# A helical minibinder against a Burkholderia ParB-like protein

Our starting design is a 92-residue minibinder that lays two helices against its target, a ParB-like nuclease family protein from Burkholderia. Every structure and outcome here is computed, and none is measured.

Target sequence: MNEARGTAALRLSRRIILLPPARLRPTEAFIEARVREVSLEIEAAGYWRHPVWVERTSGVIMDGHHRREFALRRGYARVPCLMLDYSQVVLESRRPELDLGPIDVILRGLTRSPYPAKTTRHRLRDDDTFDCRVSLVQLRDGPASDNVHGMPAATDQ

Starting binder: MEGLSPEEREQRRALEALEEILDEAYRGDEMIDRLGSSLLDKAAAVAKEEGGEAGAEFLARVIRRVFKLQRIRAELSKLRFEALKAMEEVEQ

On the binder's first helix, D29 and D33 form salt bridges with target R56, D41 pairs with target R25, and L40 rests against target T57, S58 and L110. On its second helix, L59, I63 and F67 cover a hydrophobic target patch that includes P102, I103, I106, L107 and L110.

## The flanks of the interface

Suppose I claim that K48M improves predicted binding over the starting design. Do you agree? You should: it is predicted to bind better.

The lysine on the binder's first helix has no steady partner, whereas methionine lies against target T111. An uncharged, flexible chain plausibly suits the threonine's methyl group. The pose also shifts, and binder Q70 gains a hydrogen bond to target E55. This mutant becomes the running best.

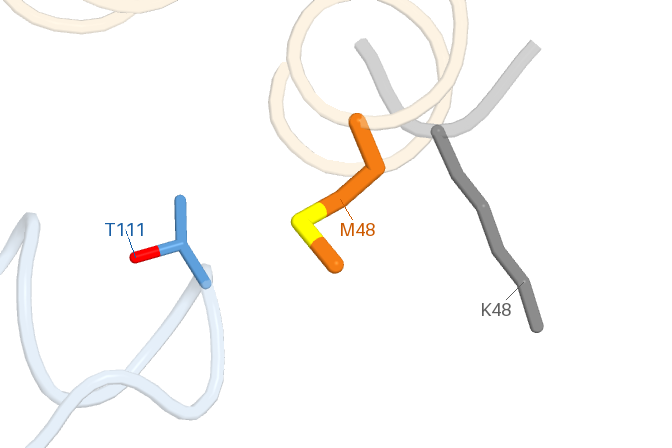
K48M beside target T111, with the old side chain in gray, the new one in orange and the target in blue. Only one of the repeated predictions is pictured each time, with dashes for its possible hydrogen bonds; the text follows the consensus of the predictions, so the two can differ.

Does R80G, on the second helix, make a better binder? Yes, the prediction says it does.

The arginine has no lasting contact, and glycine only grazes target L12. But the binder resettles, bringing its L22 against target R5 and A8 and its Y26 against target R11, while losing the Q70 hydrogen bond. Perhaps removing a long, positive side chain lets the target's arginine-bearing N-terminal helix approach. We carry R80G forward with K48M.

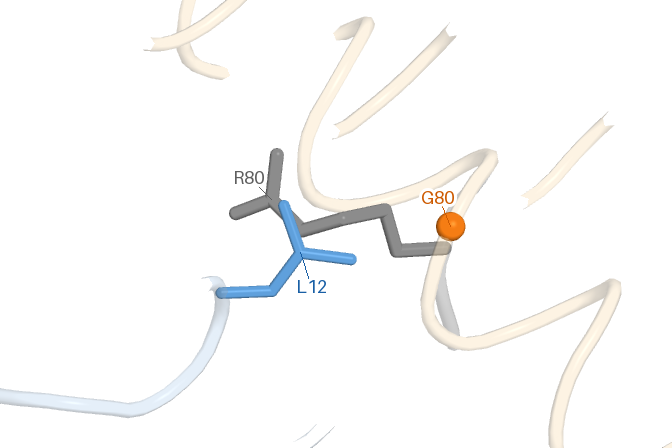
R80G near target L12, with the old binder laid onto the new pose.

## Target R56 and the N-terminal helix

Is D33L together with S77F predicted to strengthen or weaken binding? To weaken it, and greatly.

Leucine touches target R56 and T57 but cannot replace the aspartate's salt bridge to R56. Phenylalanine presses on target L12, which serine only brushed. The pose moves, and binder L22 and D29 lose their contacts with the target's N-terminal helix. Lost charge or added bulk could be responsible, and we keep neither mutation.

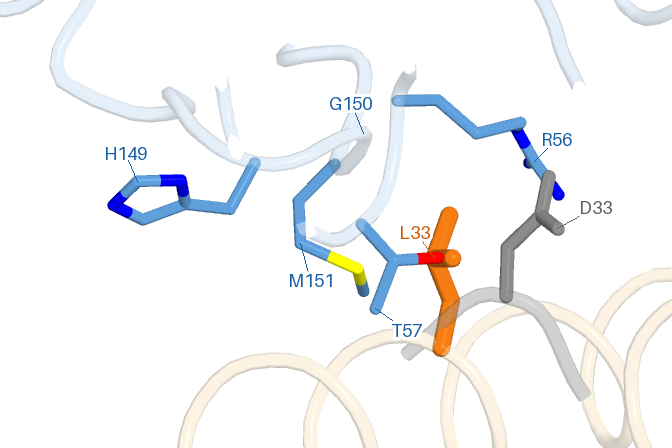
D33L with target R56, T57 and H149 to M151.

Can you tell me whether D33Y with M87W is expected to keep, gain or lose binding? It is likely to lose a great deal.

Tyrosine lies against target R56 without a charge to pair with it, and tryptophan gives up methionine's contact with target R5. Again the pose shifts and binder L22 loses its partners. These larger rings may fit poorly, though we cannot divide the blame. Both are dropped.

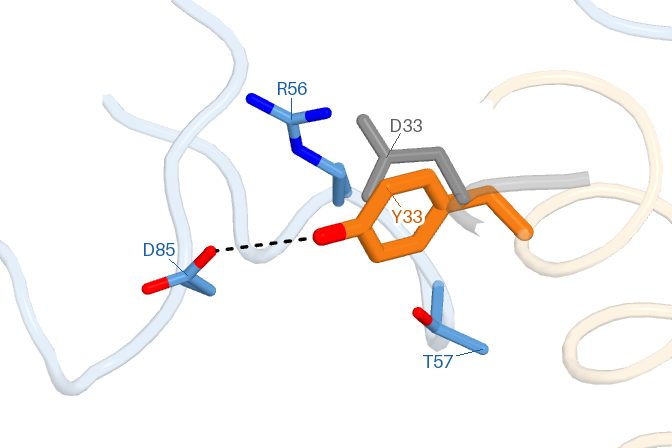
D33Y with target R56, T57 and D85.

If we built Y26E with F81K, would it beat the running best? Probably not; it is predicted to fall short.

Binder Y26 covers target R11 and L12, while glutamate scarcely reaches target A9. Binder F81 covers target L12 and S13, while lysine meets target L10 instead. In the shifted pose, gains at binder F67 and Q70 come with the loss of the L22 contacts and the D29 salt bridge. Exchanging two rings for charges probably leaves too little nonpolar surface for this helix, and the running best stands.

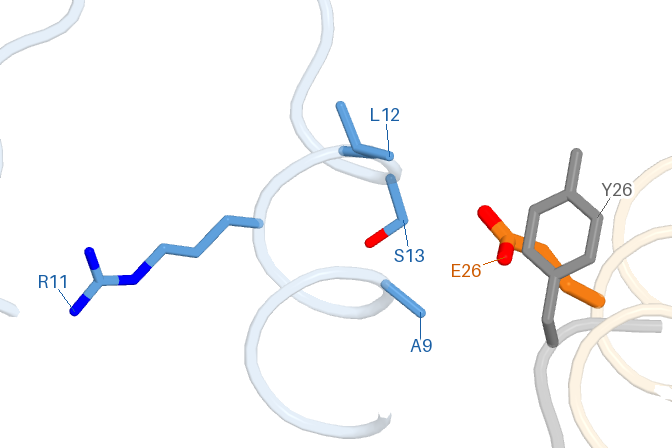
Y26E with target A9, R11, L12 and S13.

Here is a claim: L22I binds better than the running best. Agree or disagree? Disagree; the two are predicted to be about equal.

Isoleucine retains leucine's contact with target A8 but not R5, and binder D29 leaves target L12. A similar hydrophobic shape seems adequate, but we stay with leucine.

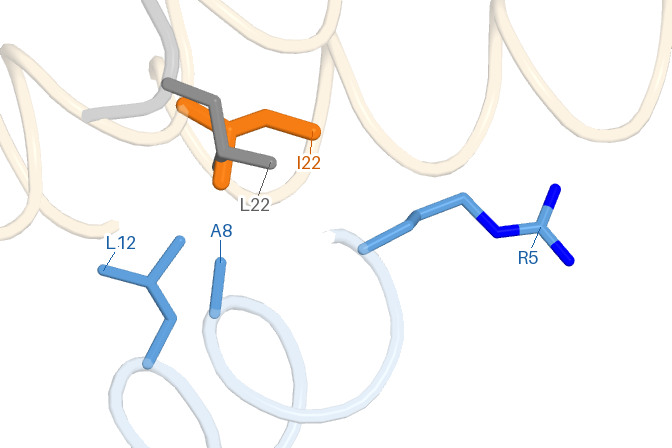
L22I with target R5, A8 and L12.

Does L84Y improve this binder? No, predicted binding is essentially no different.

Leucine already sits against target R5 and A9. Tyrosine keeps both and adds target G6, while binder D33 settles against target R56. Extra contact evidently need not improve the prediction, and leucine stays.

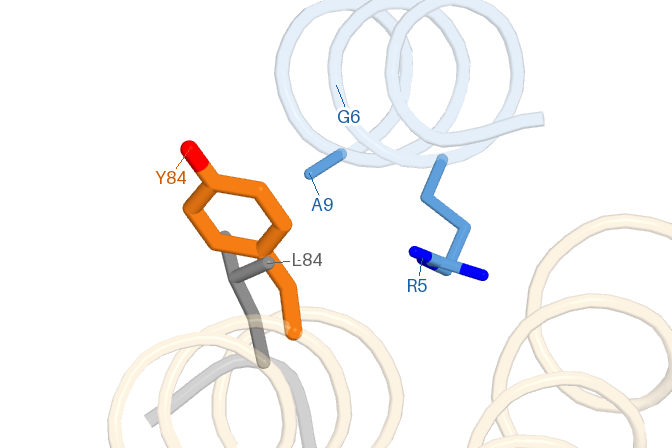
L84Y with target R5, G6 and A9.

Should we expect G36K to strengthen or weaken binding? It is predicted to weaken it sharply.

Glycine and lysine both just skim target T57, so the local contact explains little. The binder shifts, its E30 pairing with target R15 and its M48 reaching target R112, but its D29 loses target R56 and L12, and its L22 loses target R5. Possibly the earlier pose has no room for a long side chain here. We keep glycine.

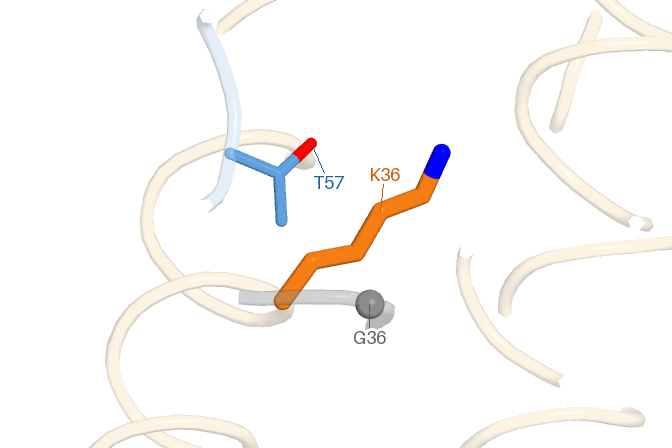
G36K beside target T57.

What do you expect of L15D with M87Q: binding kept, gained or lost? Lost, by a wide predicted margin.

In the running best, binder L15 lightly touches target R5, and binder M87 rests against it. An aspartate near arginine sounds attractive, but this mutant cannot be placed reliably on the target, so there are no new contacts to interpret. Losing nonpolar surface may matter. Neither mutation is kept.

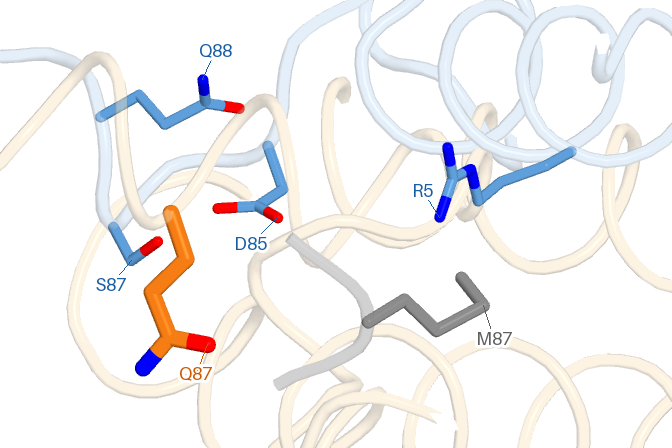
M87Q with target R5, D85, S87 and Q88, the mutant laid onto the earlier design's pose.

Would S77F alone, if built, outdo the running best? Probably not; it is predicted to fall far short.

Serine sits at the edge of target L12, and with phenylalanine no trustworthy pose emerges. Both mutants containing S77F fare badly, suggesting that this position has little room. S77F could therefore account for the earlier loss alongside D33L, whose own effect remains unknown. Serine stays.

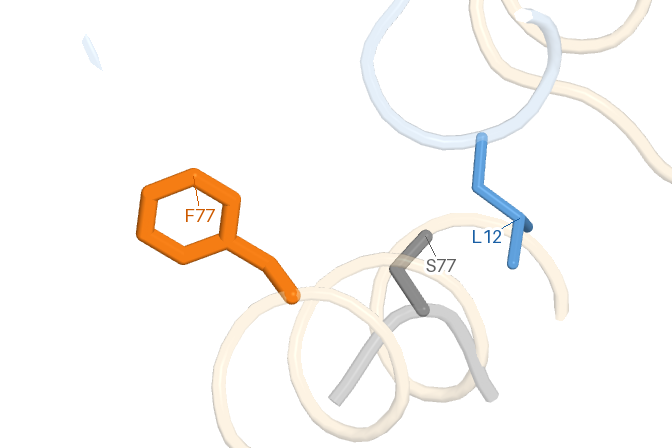
S77F near target L12, the mutant laid onto the earlier design's pose.

Say I assert that F81W binds better than the running best. Would you agree? The prediction disagrees: they are about even.

Phenylalanine meets target L12 and S13, while tryptophan keeps only S13. The larger ring appears tolerated without benefit, and we do not adopt it.

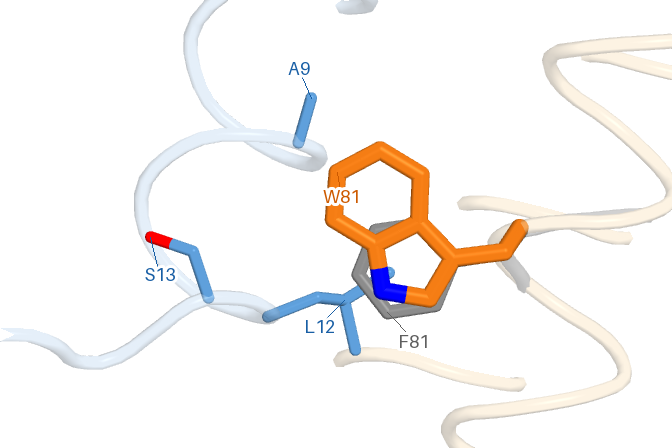
F81W with target A9, L12 and S13.

Does F81E make a better binder? No, it is predicted to bind about the same.

Glutamate hardly reaches target L12 and gives up S13, and binder D29 also leaves L12. We retain phenylalanine, though its ring seems dispensable. That points toward Y26E in the earlier loss with F81K, but only tentatively, since lysine may behave differently from glutamate beside a positively charged helix.

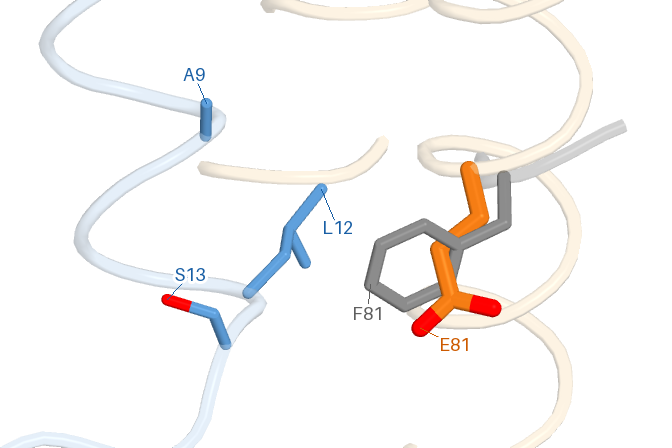
F81E with target A9, L12 and S13.

## From the center of the interface to its ends

Is Q70Y predicted to strengthen binding or weaken it? To weaken it severely.

Binder Q70 lies against target R56 and, in some designs, hydrogen-bonds to target E55. The tyrosine mutant has no dependable pose, so we can only infer that a rigid ring suits this polar site less than a flexible amide does. We keep glutamine.

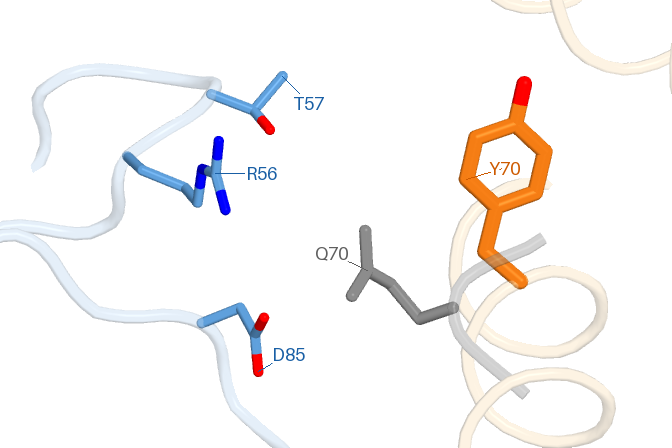
Q70Y with target R56, T57 and D85.

Would you tell me whether D29M with A60K should keep, gain or lose binding? It is expected to gain.

Alanine barely reaches target I103 and L107. Lysine lays its carbon chain along both and forms a salt bridge with target D104, a natural match for a hydrophobic patch with an acidic edge. Methionine keeps the aspartate's contact with target L12 but gives up the salt bridge to target R56.

Elsewhere, binder D33 trades its own R56 salt bridge for simple packing, and binder Q70 regains its hydrogen bond to target E55. Binder L22 loses target R5, and binder S37 loses its hydrogen bond to the backbone of target T57. Neither mutation is tested alone, so the credit belongs to the pair, and both join the running best.

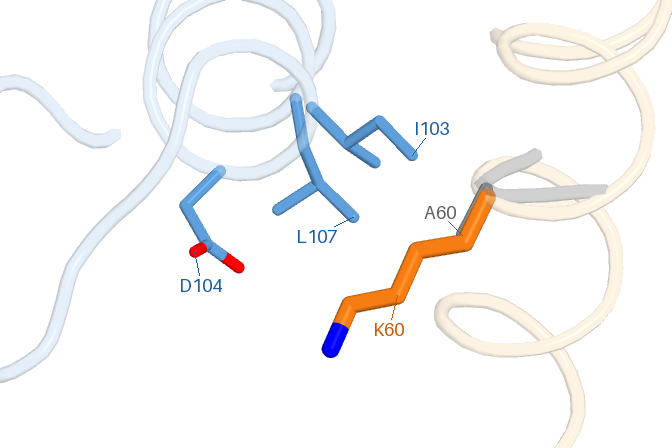
A60K with target I103, D104 and L107.

Assuming E91A were built, would it beat this running best? Probably not; they are predicted to be about level.

Glutamate forms a salt bridge with target R5, and alanine has no steady contact. So near the binder's C-terminus, that charge pair may be too exposed to contribute much. Glutamate stays.

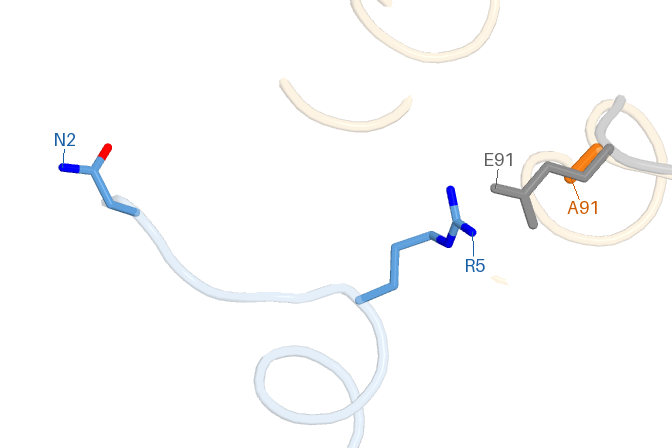
E91A with target N2 and R5.

## The whole interface

The best design overall carries D29M, K48M, A60K and R80G. It is predicted to bind far better than the start, with a confidently modelled interface.

Final binder: MEGLSPEEREQRRALEALEEILDEAYRGMEMIDRLGSSLLDKAAAVAMEEGGEAGAEFLKRVIRRVFKLQRIRAELSKLGFEALKAMEEVEQ

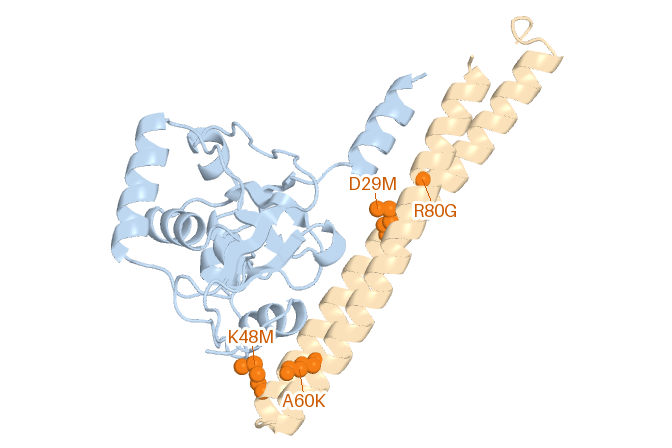
The final complex, with the target in pale blue, the binder in pale orange and the side chains that differ from the start as orange spheres.

What, then, does this target want? The favored design covers the target's I103 to L110 patch with hydrophobic binder residues L40, L59, I63 and F67, although these are never varied. The predictions favor extending that cover with methionine at binder position 48, and with lysine at 60 in combination with methionine at 29.

Along the target's N-terminal helix, they favor small binder residues at 77 and 80, with nonpolar contact from 22 and 84 and, less certainly, 26 and 87. Positions 81 and 91 tolerate the single mutations tried. Near target R56 and T57, they favor glycine at binder position 36 and glutamine at 70. Aspartate is the cautious choice at 33, though salt bridges to R56 appear dispensable. Above all, the predictions argue against lysine at 36 and aromatic rings at 70 or 77.